# Side-chain edits to a nanobody against an archaeal DUF5615 protein

A phenylalanine, set in a loop between a proline and two tyrosines, is the landmark of this site on an archaeal DUF5615 domain-containing protein. The binder is a 118-residue nanobody. All structures and outcomes are computational: a prediction, not an assay, decides each verdict.

Target sequence: MKFLLDANLPYSSADIFKNFNHKTEHSRKIGLGKVTDKEIIKYAIKNNQILVTKDLGFGDIRKYPIKEHKGIIILRVPFYYVAKQINEVLFNFLESIKKRKIEIENSLTIIEINKFRIRK

Starting nanobody: QVQLVESGGGLVQAGGSLRLSCAASGSTLRIGDAGWYRQAPGKERELVAAINVRDGEIYYADSVKGRFTISRDNAKNTVYLQMNSLKPEDTAVYYCAAQLAGLNPVYWGQGTQVTVSS

Computed backbone of the complex, before any changes:
Amino acid sequence: MKFLLDANLPYSSADIFKNFNHKTEHSRKIGLGKVTDKEIIKYAIKNNQILVTKDLGFGDIRKYPIKEHKGIIILRVPFYYVAKQINEVLFNFLESIKKRKIEIENSLTIIEINKFRIRK
Amino acid sequence: QVQLVESGGGLVQAGGSLRLSCAASGSTLRIGDAGWYRQAPGKERELVAAINVRDGEIYYADSVKGRFTISRDNAKNTVYLQMNSLKPEDTAVYYCAAQLAGLNPVYWGQGTQVTVSS
Repeated sequence: MKFLLDANLPYSSADIFKNFNHKTEHSRKIGLGKVTDKEIIKYAIKNNQILVTKDLGFGDIRKYPIKEHKGIIILRVPFYYVAKQINEVLFNFLESIKKRKIEIENSLTIIEINKFRIRK
Repeated sequence: QVQLVESGGGLVQAGGSLRLSCAASGSTLRIGDAGWYRQAPGKERELVAAINVRDGEIYYADSVKGRFTISRDNAKNTVYLQMNSLKPEDTAVYYCAAQLAGLNPVYWGQGTQVTVSS
């Protein structure tokens, strides 16, 4: 799978996805660190990428219809989580979907500390 | 318009106690996830304690574990940091940070000075 990490995610989170053999870009490293929400999702769609973000606004299906993107993952963790805790949550998520063969492309996924939900 | 306001800081002798309070001003929105940070002169700001409204999870930095207690009073819409067995190295400006009603922005207080003398 292909992922685009939004600017509000740690740089090191890209390594978590790469360790699961996913192609991954970080928006700050490709010059998209200060673009609008509309611009970041357009880039992800154009490049067949699943957007990974902490911005709950991407969960509004009226604004971002599920049929119009390649996937959105919202990381819903406490604001005080730093890179270590964020990466542990992401590692556990990616391990779980690999082991359980769960499809997340073309869906809205919400990841919380100990669980996740998928809407197709 | 919306601001977090810390109170309860001051000068205290080593071994003493202080209780910090954090309340929202200019809004009736409930305080959600919250944390206390501190910054000593010449040092980076560090997270001291945090509380998660969703899971009830509480975090403490190793340096304060067993001495500090974070709590919340929903009726008063207030977050507390009880600081016991204070040490000179706890001297810092203490900041409250919180989200309100699940909103994306994190609000910060202006800070309250805590000074622990030997």

Numbering is sequential along each chain, not by an antibody scheme. Initially, binder Asp33, Ala97, Gln99 and Val106 surround target Phe79, while binder Leu47 and Ala50 meet target Tyr80. Every edit is to the binder, and each variant is built on the running best.

## 1. Positions 97 and 106

Ala97Val with Val106Ile: probable impairment of binding. Both original CDR3 residues pack against target Phe79, and the variant has no reliable pose. Enlarging both may crowd the ring.

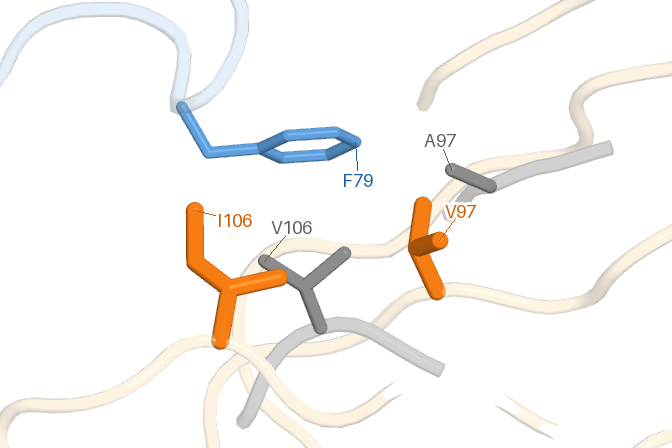
Ala97Val and Val106Ile beside target Phe79, with old side chains gray, new ones orange and target residues blue. Throughout, dashed lines are the polar contacts of just the one model drawn; the description keeps to bonds found in a majority of the models.

## 2. Positions 33 and 102

The prediction makes Asp33His with Gly102Ser a loser for binding. Asp33 in CDR1 lies against target Phe79, while Gly102 in CDR3 has no consistent contact. No dependable complex emerges, perhaps because histidine is bulkier or serine restricts the loop.

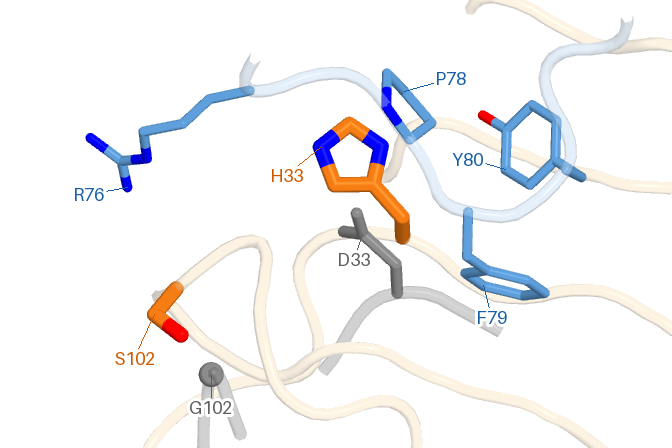
Asp33His and Gly102Ser with target Arg76, Pro78, Phe79 and Tyr80.

## 3. Positions 50 and 55

The Ala50Val, Asp55Glu variant looks like a worse binder than the running best in the model. In CDR2, Ala50 packs against target Tyr80 and Asp55 grazes target Ile113. The pose becomes uncertain, possibly because a branched valine does not fit beside the ring.

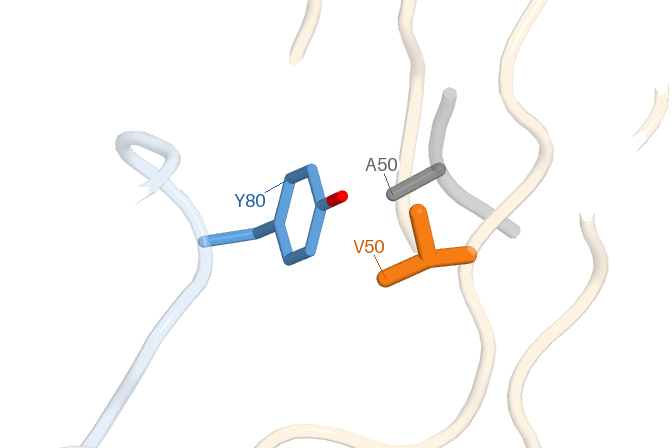
Ala50Val beside target Tyr80.

## 4. Positions 54 and 104

Arg54Glu with Asn104Glu: a predicted wash. Arg54 in CDR2 forms a salt bridge with target Glu112 but sits near the like-charged target Arg76. Glutamate reverses the arrangement, trading one attraction and repulsion for another.

In CDR3, Glu104 loses asparagine's hydrogen bond to target Asp55 and only brushes target Leu56. Contacts with target Pro78 and Tyr81 also lapse, and the starting design stays.

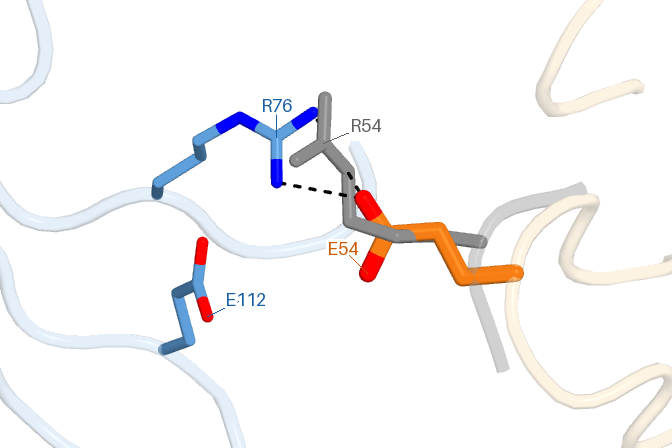
Arg54Glu with target Arg76 and Glu112.

## 5. Positions 51 and 103

Ile51Leu with Leu103Gln comes out a predicted winner for binding. Position 51 in CDR2 only skims target Tyr80, and position 103 in CDR3 has no stable contact, before or after.

The effect may be indirect: binder Asp55 now packs against target Ile113, and binder Glu57 gains a hydrogen bond to target Tyr80. Both edits carry forward.

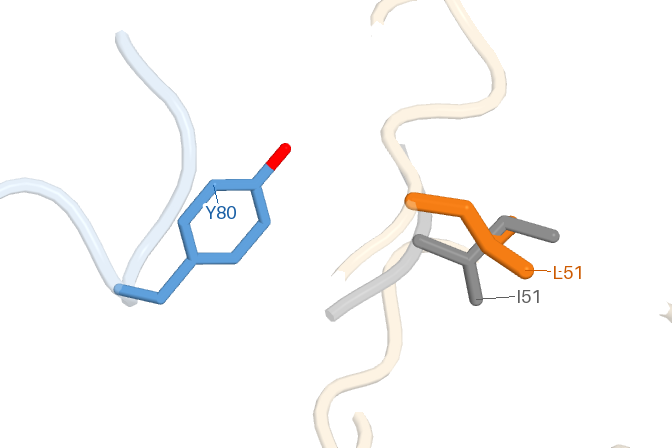
Ile51Leu near target Tyr80.

## 6. Positions 33 and 50

The Asp33Gln, Ala50Leu variant is predicted to bind far worse than the running best. The original residues support target Phe79 and Tyr80, respectively, and their longer replacements yield no credible pose. Space around these rings may be tight.

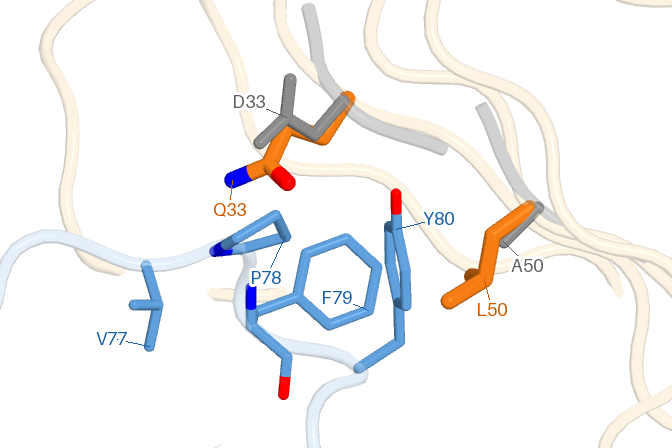
Asp33Gln and Ala50Leu, overlaid on the earlier pose, with target Pro78, Phe79 and Tyr80.

## 7. Positions 52 and 55

Asn52Ser with Asp55Tyr: probable improvement in binding. Ser52 in CDR2 preserves asparagine's packing against target Pro78. Where aspartate packed only against target Ile113, Tyr55 spans target Pro78, Glu112 and Ile113 and hydrogen-bonds to the target Arg76 backbone. A broad ring plausibly suits this partly nonpolar patch.

Binder Asp33 also gains contact with target Pro78, and binder Asn104 hydrogen-bonds to target Asp55. Both edits are kept.

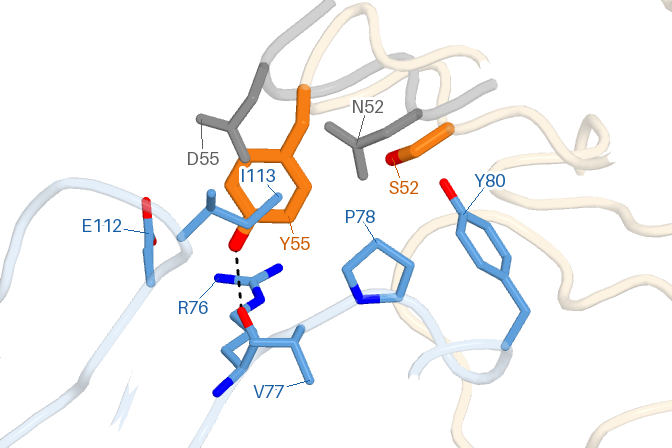
Asp55Tyr and Asn52Ser with target Arg76, Pro78, Glu112 and Ile113.

## 8. Positions 51 and 104

Leu51Lys with Asn104Asp is a predicted loser for binding. Lys51, like leucine, hardly reaches target Tyr80. Asp104 gives up the hydrogen bond to target Asp55 and just grazes target Leu56, as expected when a donor amide becomes an acid facing another acid. Binder Asp33 also loses contact with target Pro78.

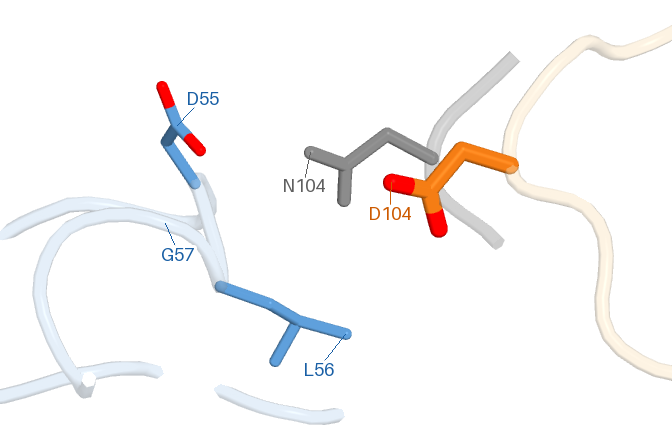
Asn104Asp with target Asp55, Leu56 and Gly57.

## 9. Positions 54 and 55

The Arg54Gln, Tyr55Ile variant looks neither better nor worse than the running best for predicted binding. Gln54 removes the charge conflict with target Arg76 but also most of the packing there. Ile55 retains target Pro78 and Ile113 while losing the backbone hydrogen bond and the target Glu112 contact. Gains and losses may cancel, and neither edit is kept.

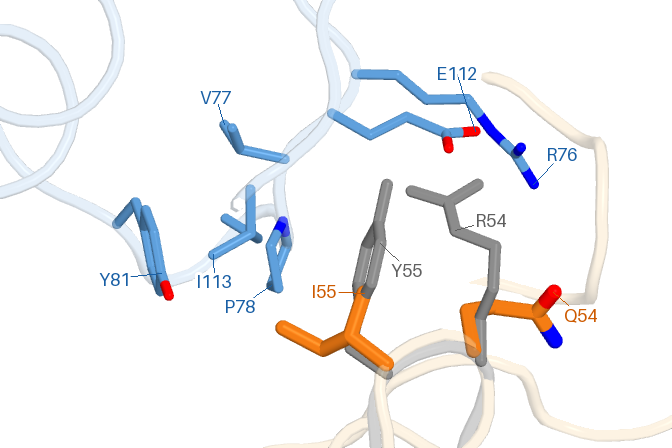
Tyr55Ile and Arg54Gln with target Arg76, Pro78, Glu112 and Ile113.

## 10. Positions 54 and 99

Arg54Met with Gln99Arg: a predicted gain in binding. Met54 packs against both target Arg76 and Glu112 without arginine's charge conflict. Arg99 in CDR3 keeps glutamine's contact with target Phe79 and adds a hydrogen bond to the target Val77 backbone.

Binder Asp33 gains a hydrogen bond to the target Phe79 backbone, and binder Asn104 now also packs against target Asp55. Either edit could be responsible, and both carry forward.

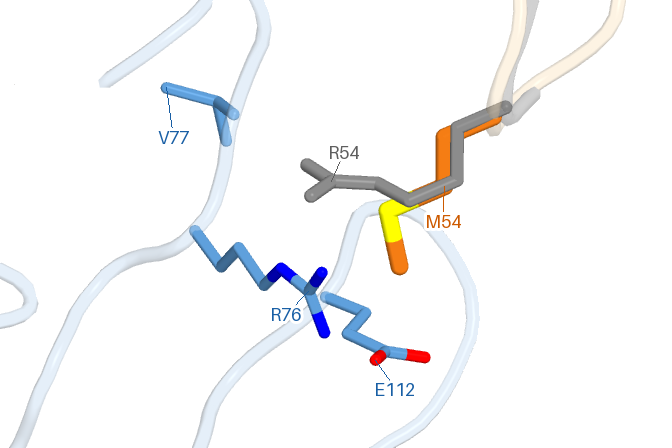
Arg54Met with target Arg76, Val77 and Glu112.

## 11. Positions 35 and 55

The model makes Gly35Arg with Tyr55Ile a heavy loser for binding, with no trustworthy pose. Gly35 in CDR1 lightly touches target Phe79, where an arginine may find no room. Ile55 was tolerated in variant 9, which points toward Arg35, although the background differs.

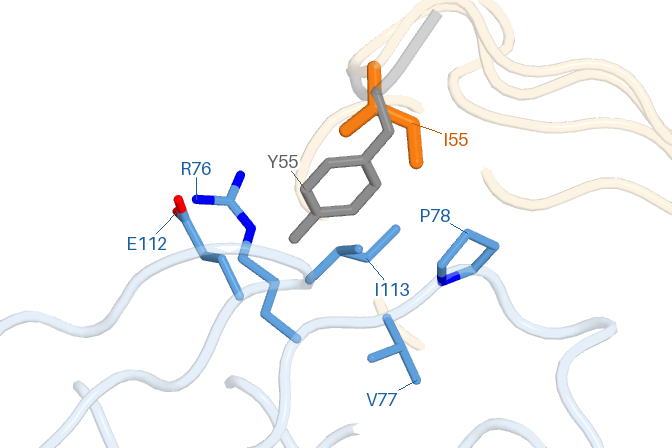
Tyr55Ile, overlaid on the earlier pose, with target Arg76, Pro78, Glu112 and Ile113.

## 12. Positions 55 and 106

The Tyr55Arg, Val106Ile variant is expected to bind far worse than the running best, and its placement is unresolved. Arginine replaces the ring covering target Pro78 and Ile113 with a positive charge near target Arg76. Ile106, shared with variant 1, may also crowd target Phe79.

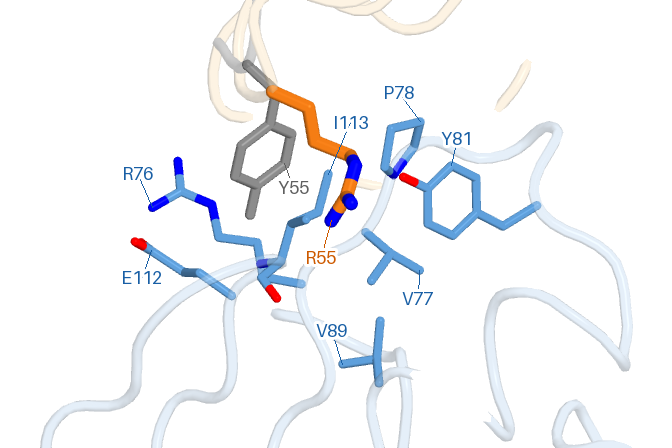
Tyr55Arg, overlaid on the earlier pose, with target Arg76, Pro78, Glu112 and Ile113.

## 13. Positions 52 and 102

Ser52Lys with Gly102Ser: probable severe impairment of binding. Ser52 nestles against target Pro78 and Tyr80, with a backbone hydrogen bond to the latter, while Gly102 brushes target Leu56. No reliable pose remains. Lysine may be too long, though Ser102 also accompanied the decline in variant 2.

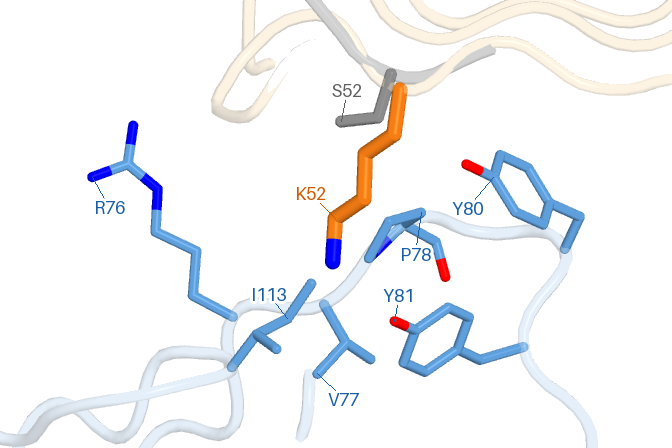
Ser52Lys, overlaid on the earlier pose, with target Pro78, Tyr80 and Tyr81.

## 14. Positions 51 and 55

Leu51Ile with Tyr55Glu is predicted to lose badly, with no dependable complex. Ile51 merely restores the starting residue at the fringe of target Tyr80. Glu55 is the likelier cause, since it removes the ring and places an acid near target Glu112.

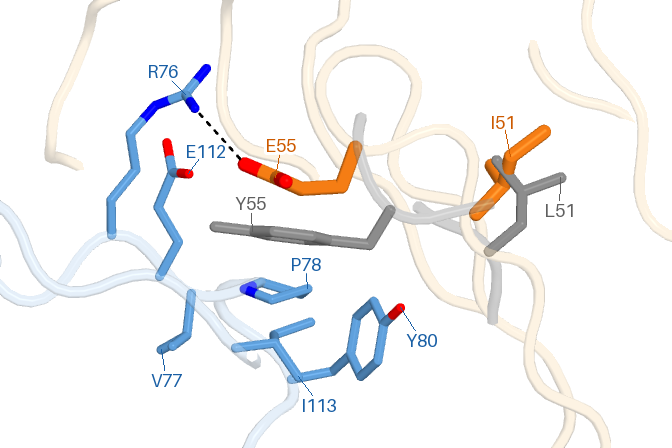
Tyr55Glu and Leu51Ile with target Pro78, Tyr80, Glu112 and Ile113.

## 15. Positions 33 and 55

The Asp33Asn, Tyr55His variant looks like a far worse binder in the model, with an uncertain pose. Asn33 is similar in size to aspartate but may accept the target Phe79 backbone hydrogen bond less well. Histidine, smaller and more polar than tyrosine, may cover target Pro78 and Ile113 poorly.

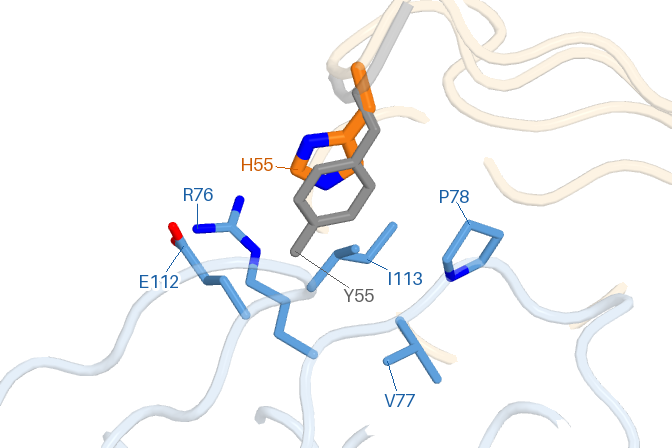
Tyr55His, overlaid on the earlier pose, with target Arg76, Pro78, Glu112 and Ile113.

## 16. Positions 33 and 99

Asp33Tyr with Arg99Phe: a large predicted impairment of binding. The original residues flank target Phe79 and hydrogen-bond to the target backbone at Phe79 and Val77, respectively. The variant has no credible pose, suggesting that two bulky rings cannot replace those polar anchors.

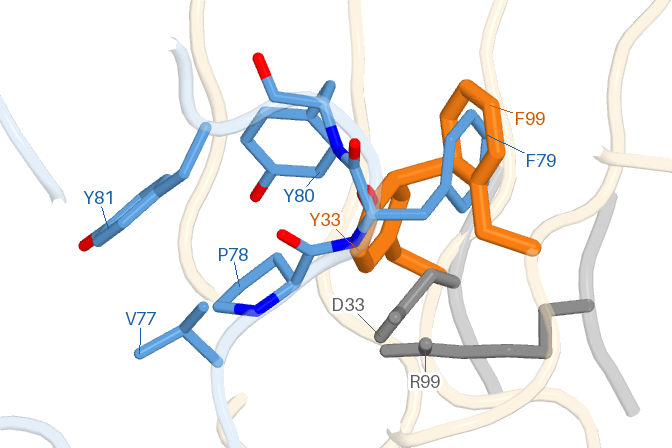
Asp33Tyr and Arg99Phe, overlaid on the earlier pose, with target Val77, Pro78 and Phe79.

## 17. Positions 55 and 104

Tyr55Lys with Asn104Trp is a predicted loser for binding by a wide margin, and cannot be placed reliably. Lysine removes the ring and brings positive charge near target Arg76. Tryptophan is probably too bulky to reproduce asparagine's hydrogen bonds to target Asp55 and the target Leu56 backbone.

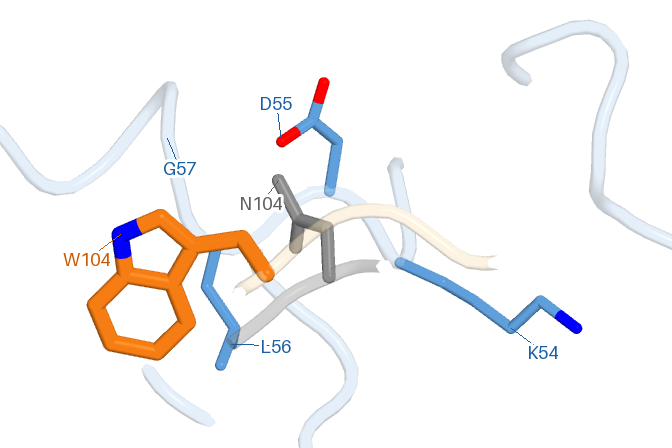
Asn104Trp with target Lys54, Asp55, Leu56 and Gly57.

## The resulting design

Variant 10 is the overall best, carrying Ile51Leu, Asn52Ser, Arg54Met, Asp55Tyr, Gln99Arg and Leu103Gln. It is predicted to bind far better than the starting design, with a confidently modelled interface.

Final nanobody: QVQLVESGGGLVQAGGSLRLSCAASGSTLRIGDAGWYRQAPGKERELVAALSVMYGEIYYADSVKGRFTISRDNAKNTVYLQMNSLKPEDTAVYYCAARLAGQNPVYWGQGTQVTVSS

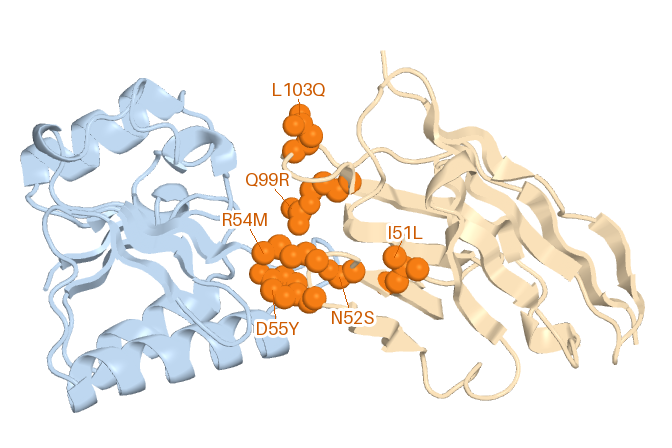
The final complex, with the target pale blue, the binder pale orange and side chains that differ from the start as orange spheres.

## What the predictions favor

Target Phe79 and Tyr80 anchor the interface. The predictions favor compact binder residues around them (Gly35, Ala50, Ser52, Ala97 and Val106), supported by framework Tyr37 and Leu47. Hydrogen bonds come from binder Asp33 and Arg99 to the target backbone, Glu57 to target Tyr80 and Tyr81, and Asn104 to target Asp55 and Leu56.

Beside target Arg76 and Glu112, the favored residue at binder position 54 is long and neutral, like methionine. Binder position 55 does best with tyrosine over target Pro78 and Ile113, and tolerates isoleucine in one setting.

The predictions argue against extra bulk around target Phe79 and Tyr80, replacing binder Asp33, exchanging binder Tyr55 for a charged residue, and placing an acid opposite target Asp55. Because every variant pairs two edits, these preferences for individual positions remain inferences.